The target is a DUF2007 domain-containing protein from Caproiciproducens galactitolivorans.

Target sequence: MEPWSRSEVYVGYSNSTFQDICSLFEVNKIAYDYHVENQFSGMGRMQDRMAVTRENPDFENLYTIYVAKPDLKQAKRILEQANIQ

Starting nanobody, numbered sequentially along the chain: EVQLLESGGGLVQPGGSLRLSCAASGRTDSINLIGWFRQAPGKGREFVATILWNTGNTYYGDSVKGRFTISRDNSKNTAYLQMNSLRAEDTAVYYCAAIELRMGSSGPPAPKVYWGQGTQVTVSS

Co-folded model of the target and the binder:
Amino acid sequence: MEPWSRSEVYVGYSNSTFQDICSLFEVNKIAYDYHVENQFSGMGRMQDRMAVTRENPDFENLYTIYVAKPDLKQAKRILEQANIQ
Amino acid sequence: EVQLLESGGGLVQPGGSLRLSCAASGRTDSINLIGWFRQAPGKGREFVATILWNTGNTYYGDSVKGRFTISRDNSKNTAYLQMNSLRAEDTAVYYCAAIELRMGSSGPPAPKVYWGQGTQVTVSS
């Protein structure tokens, strides 16, 4: 899915919420892409990465879900109907 | 692998109620969702309801909202569909489905869908 043809429908740190959204889009046949970025992987020393992860376990990964721009309104409605965020 | 076994279908009058059960067995720890679909004669398979595995949130198709309730037991291995205020248009074979998502660092995902054999629900006066 091309970056200029897609919109972010979810950006957050919850793996549980991320996986539930993906499942919900599968059920509704919404085409989507996702990206998972480890927030701490760019830190230099391993002791620093381990300390930051231990102190901030809920912020280790940033999850992003994209949908095609024409699908954005429907995708947001589906999330609202499922009482997500 | 995951196996799904539905039960609870039958014949009921309009306005009546039925409760469907879906028992999941096998490697259920990888399941992201359990849901219900239905297929009336000559029609495609229609989404009915799902319970999201991780949050426990529920989601309903528009045609059943307010009449059907999905839930699960404490083990998360069995899902229930309580069907109230049944109408003739609810007549269908009801299928339980489970979805396993395989996720990398970026997607799209590669979903695997498991289906039960179906249970007949007939609403007739």
């Amino acid at each position: 899915m091309e970056p200029w043809s897609r919109s972010e429908v979810y950006v957050g740190y919850s793996n549980s919420t991320f996986q539930d959204i993906c499942s919900l889009f599968e059920v509704n046949k919404i085409a989507y892409d996702y990206h998972v970025e480890n927030q701490f992987s760019g830190m230099g020393r391993m002791q620093d990465r381990m300390a930051v992860t231990r102190e901030n376990p809920d912020f280790e990964n940033l999850y992003t879900i994209y949908v095609a721009k024409p699908d954005l309104k429907q995708a947001k409605r589906i999330l609202e109907q499922a009482n997500i965020q | 692998e995951v196996q799904l076994l539905e039960s609870g279908g039958g014949l009921v009058q309009p306005g009546g109620s039925l409760r469907l059960s879906c028992a999941a067995s096998g490697r259920t720890d990888s399941i992201n969702l359990i849901g219900w679909f239905r297929q009336a004669p000559g029609k495609g398979r229609e989404f009915v309801a799902t319970i999201l595995w991780n949050t426990g949130n529920t989601y309903y198709g528009d045609s059943v909202k307010g009449r059907f309730t999905i839930s699960r037991d404490n083990s998360k291995n069995t899902a229930y569909l309580q069907m109230n205020s049944l109408r003739a248009e609810d007549t269908a074979v009801y299928y339980c489905a489970a979805i396993e998502l395989r996720m990398g660092s970026s997607g799209p995902p590669a979903p695997k869908v498991y289906w039960g054999q179906g249970t007949q629900v007939t609403v007739s006066s």

All structures and binding outcomes here are computed predictions, not measurements.

## Candidate 1: N54L

N54L is predicted to bind worse, so the starting design remains the incumbent. In CDR2, N54 rests against the target's S16 and D20 and hydrogen-bonds to D20. Leucine keeps a backbone bond and reaches the target's Q19, but loses the side-chain bond. The acidic D20 probably prefers a polar partner.

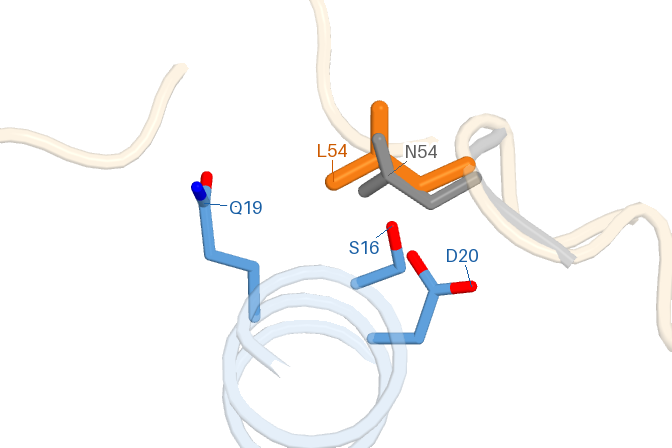
N54L beside target S16, Q19 and D20, with the old side chain gray, the new one orange and target residues blue. In every panel, a dashed line is a polar contact in that particular model; some don't hold up in repeat predictions, and the text doesn't count them.

## Candidate 2: P108R + V113W

With P108R + V113W in CDR3, the modelled interaction gets stronger, and the pair joins the incumbent. Neither original residue made much contact. Now R108 lies against the target's Y32, and W113 covers its E26 and V27. The added surface may outweigh the loss of binder L101's contact with E26 and S106's backbone bond to target Y34, though neither substitution can be credited alone.

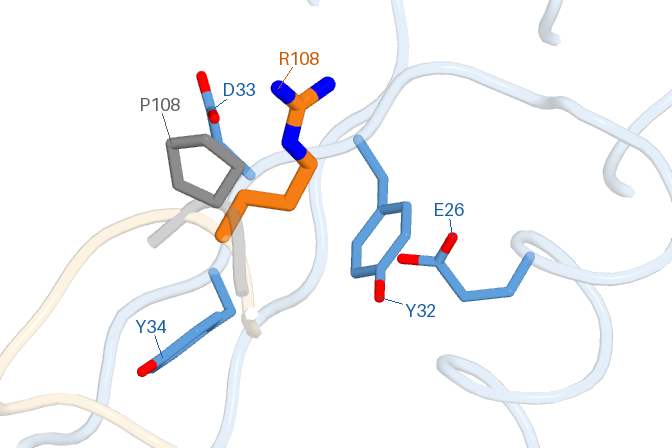
P108R near target E26, Y32, D33 and Y34.

## Candidate 3: L52Y + G107S

L52Y + G107S is expected to be a much weaker binder and is dropped. In the incumbent, L52 in CDR2 sits against the target's D20 and L24, while G107 in CDR3 grazes its Y34. The variant cannot be placed reliably on the target, so crowding by either larger side chain is only a guess.

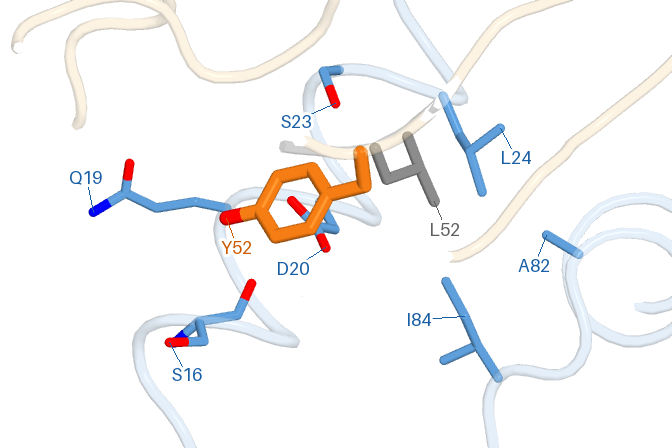
L52Y laid onto the earlier design's pose, near target D20, S23 and L24.

## Candidate 4: N54R

N54R is predicted to be tolerated, without a gain, and the incumbent stays. Arginine forms a salt bridge with the target's D20 and a hydrogen bond to its T17, but the binder's neighboring T55 loses its bonds to D20. This looks like an even trade of polar contacts.

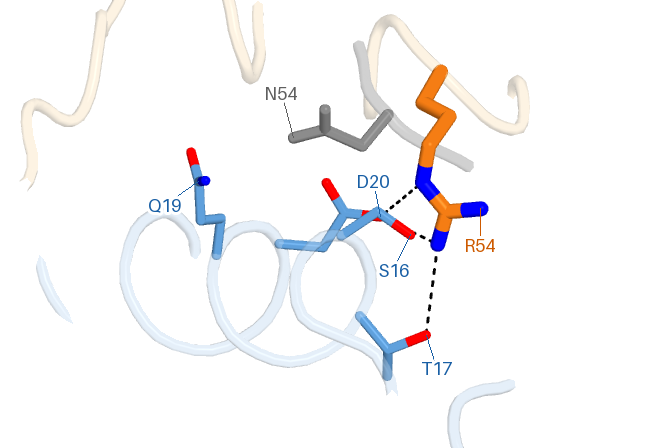
N54R among target S16, T17, Q19 and D20.

## Candidate 5: Y59F

Y59F leaves the modelled interaction about the same and is not kept. Either ring at this CDR2 position nestles among the target's L24, N28, I78, Q81 and A82. Removing the hydroxyl costs a hydrogen bond to N28, which suggests that the ring does most of the work.

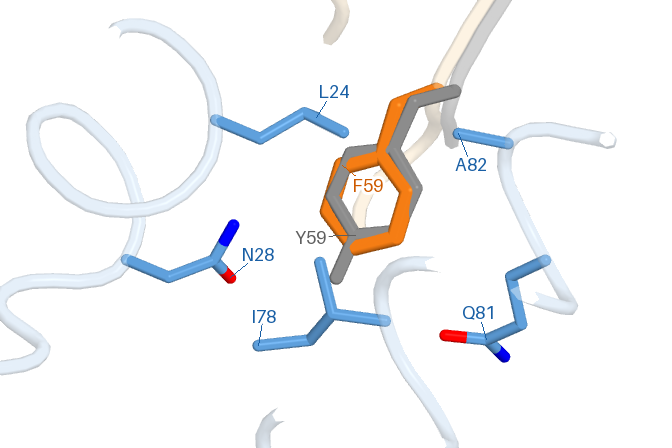
Y59F with target L24, N28, I78, Q81 and A82.

## Candidate 6: P109A

P109A is favored by the calculation and enters the incumbent. The CDR3 proline leaned on the target's Y32 and Y34, which alanine hardly reaches, while the binder's I99 gains contact with target E26. The local contacts do not explain the improvement; a smaller, less constrained residue may let the loop settle better.

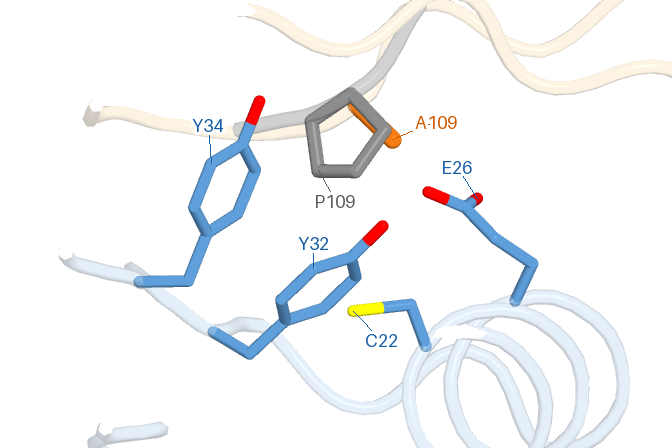
P109A near target E26, Y32 and Y34.

## Candidate 7: A109W

With A109W, the modelled interaction gets weaker, so alanine stays. Tryptophan touches much more of the target, spanning F18, C22, Y32 and Y34, but the binder's M103 loses its hold on target F18 and Q19. The large ring plausibly competes for a surface that M103 already serves.

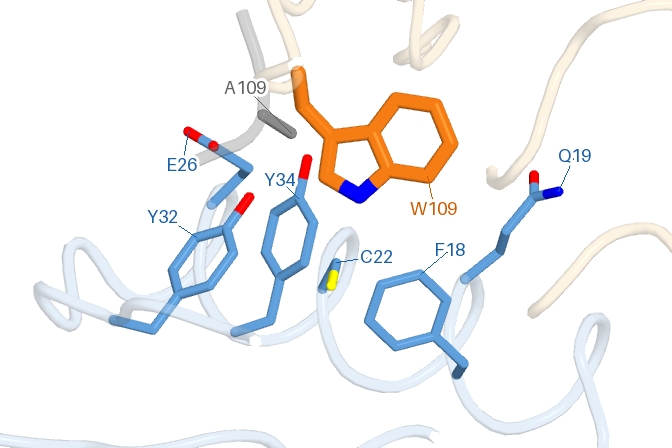
A109W with target F18, C22, Y32 and Y34.

## Candidate 8: W53H + S105L

W53H + S105L is predicted to bind about as well as the incumbent, which stands. Either residue at CDR2 position 53 only skims the target's D20. Position 105 in CDR3 bonds to target V36 backbone to backbone, something leucine can do as well as serine.

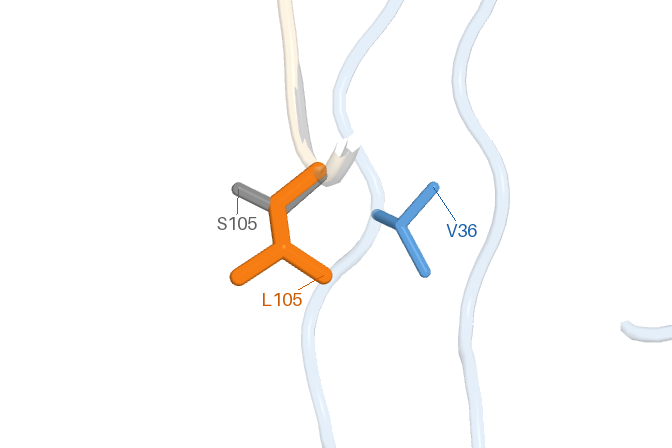
S105L beside target V36.

## Candidate 9: M103F

The calculation is indifferent to M103F, and methionine is retained. Phenylalanine at this CDR3 position meets the same target residues: F18, Q19, C22 and Y34. This largely nonpolar patch seems to accept either a flexible chain or a flat ring.

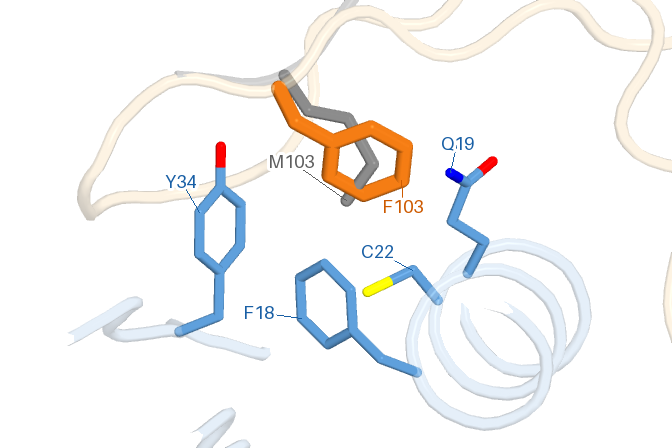
M103F with target F18, Q19, C22 and Y34.

## Candidate 10: L101Y + R108N

L101Y + R108N is disfavored by the calculation and set aside. In CDR3, L101 lay against the target's C22 and S23; tyrosine meets Q19 and C22 and hydrogen-bonds to Y32. N108 swaps arginine's contact with Y32 for a backbone bond to target Y34. Over in CDR2, N54 loses its bonds to target D20. Either substitution could be responsible.

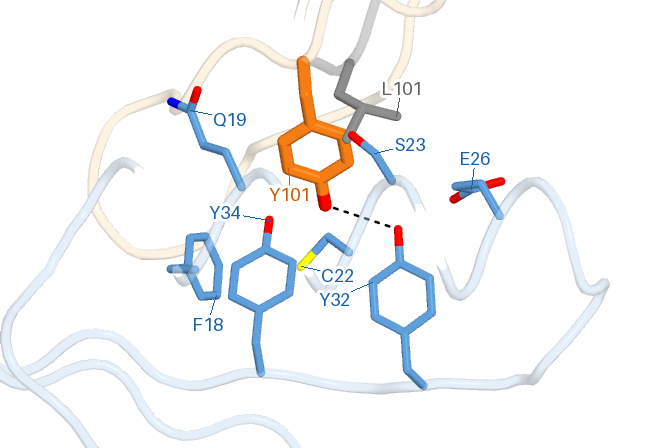
L101Y near target Q19, C22, S23 and Y32.

## Candidate 11: N57R

N57R is predicted to be advantageous and is carried forward. This CDR2 asparagine bonded to the target's backbone at A82 and N83. Arginine instead lies against I84 and forms a salt bridge with D20. The binder's Y59 gains a hydrogen bond to target Q81, while N54 lets go of target S16 and D20. A long, positive side chain here appears to suit the acid well enough to repay that loss.

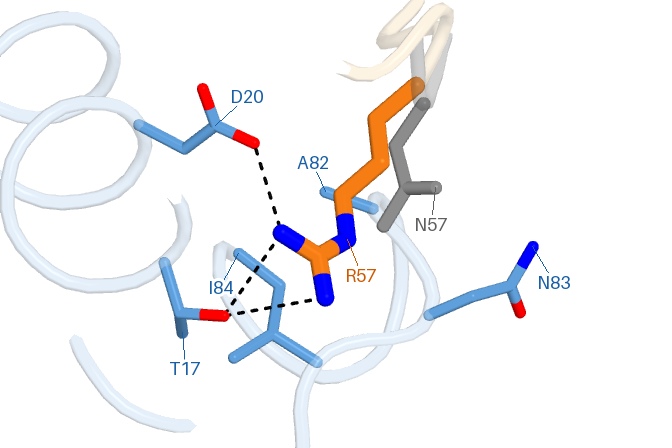
N57R with target D20, A82, N83 and I84.

## Candidate 12: N54R

With R57 in place, N54R makes little difference to predicted binding and is not adopted. N54 now has no stable contact, and arginine adds a hydrogen bond to the target's N15 while touching S16. These contacts may be too peripheral to matter.

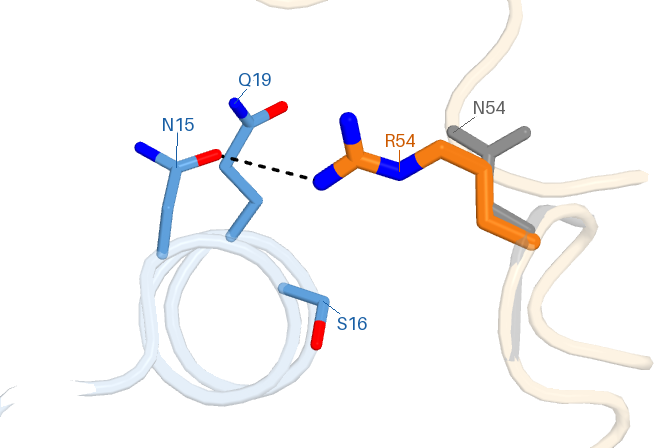
N54R beside target N15, S16 and Q19.

## Candidate 13: L101Y

L101Y alone is predicted to be severely damaging, and the incumbent keeps leucine. Tyrosine still touches the target's C22 and S23, bonds to their backbone and reaches E26. However, the binder's R108 loses contact with target Y32, and A109 trades its backbone bond to Y32 for a simple contact. The bulkier ring may disturb how the rest of CDR3 sits, though the contacts do not fully explain so large a drop.

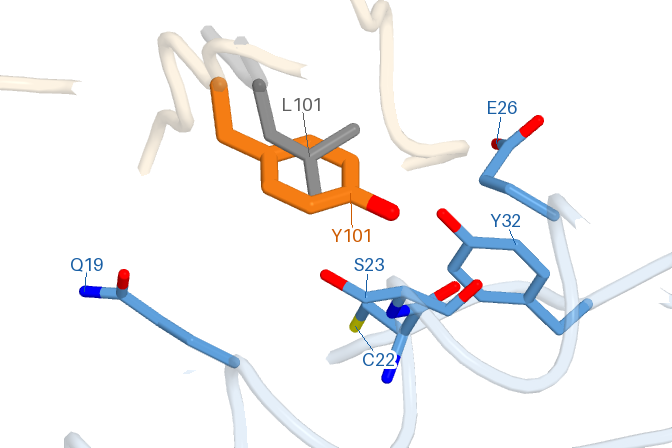
L101Y with target C22, S23, E26 and Y32.

## Candidate 14: M103F

On the current incumbent, M103F is again predicted to be neutral and is left out. Both side chains cover the target's F18, Q19, C22 and Y34, so the ring seems to offer nothing that methionine lacks.

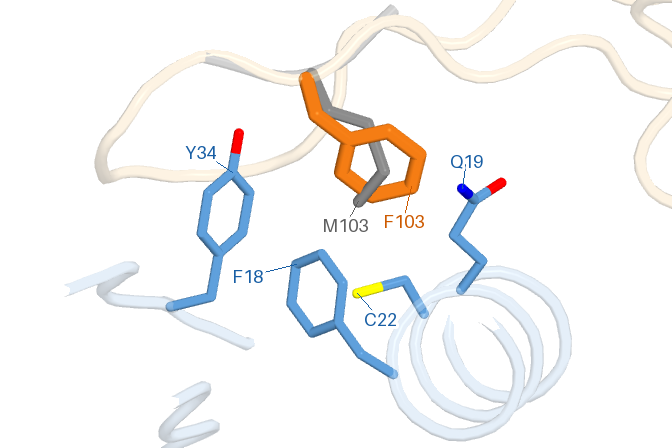
M103F against target F18, Q19, C22 and Y34.

## Candidate 15: M103L + S105V

M103L + S105V is expected to be a comparable binder, leaving the incumbent in place. The shorter leucine misses the target's C22 but holds F18, Q19 and Y34. Valine preserves the backbone bond to target V36, another sign that the side chain at binder position 105 matters little.

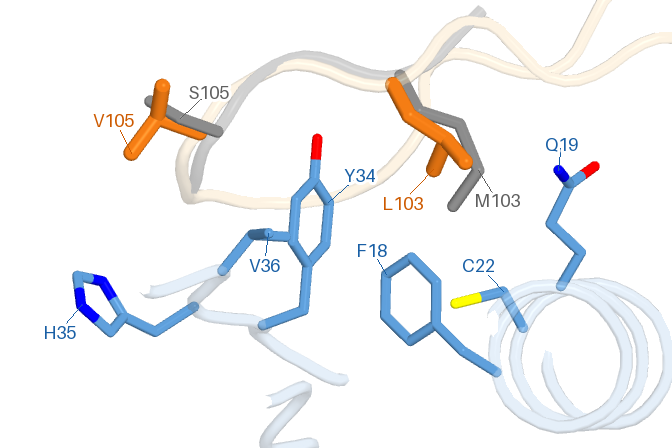
M103L + S105V near target F18, C22, Y34 and V36.

## Candidate 16: L101F + G107Y

L101F + G107Y is predicted to bind worse and is discarded. F101 adds contact with the target's E26, but Y107 gives up glycine's backbone bond to target Y34. The binder's L33, I99 and M103 also lose contact with target S23, E26 and F18, respectively. Extra bulk at either position may unseat the loop.

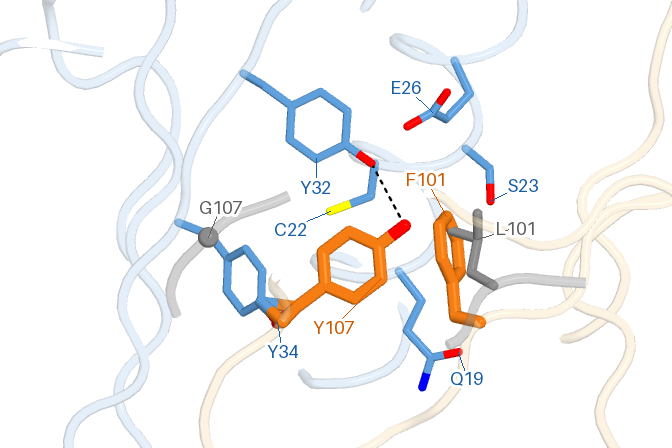
L101F + G107Y near target C22, S23, E26 and Y34.

## What this target wants

The best design carries N57R + P108R + P109A + V113W. It is predicted to bind far better than the start, with a confidently modelled interface.

Final sequence: EVQLLESGGGLVQPGGSLRLSCAASGRTDSINLIGWFRQAPGKGREFVATILWNTGRTYYGDSVKGRFTISRDNSKNTAYLQMNSLRAEDTAVYYCAAIELRMGSSGRAAPKWYWGQGTQVTVSS

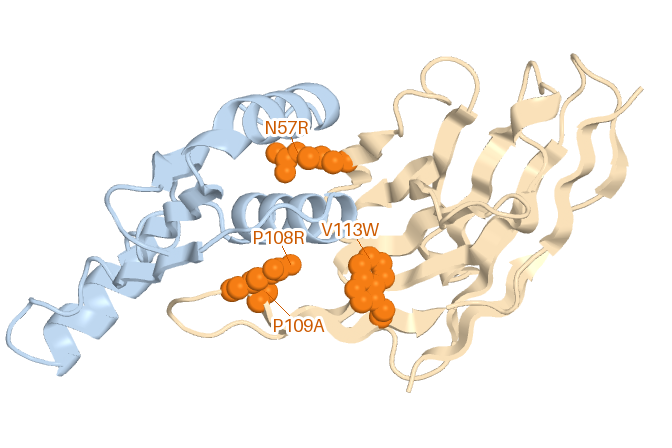
The final complex, with the target pale blue, the binder pale orange and side chains that differ from the start as orange spheres.

The predictions favor a binder that covers the target's helix from S16 to N28 and runs its CDR3 backbone along Y32, Y34 and V36. In CDR2, they favor polar partners for target D20, here R57 and T55, and an aromatic ring at 59 against target L24 and I78.

In CDR3, they favor leucine at 101, a hydrophobic residue at 103 for the target's F18 and Y34, and a small alanine at 109. R108 and W113, tested only together, cover target Y32, E26 and V27. Binder position 105 works through its backbone and tolerates varied side chains.

The predictions argue against tyrosine at 101, tryptophan at 109, and leucine at 54 while that position bonds to target D20. Keeping the binder's L52 and G107 is prudent, although their replacements were disfavored only in combinations. A larger side chain can make more contacts of its own and still weaken the modelled interaction.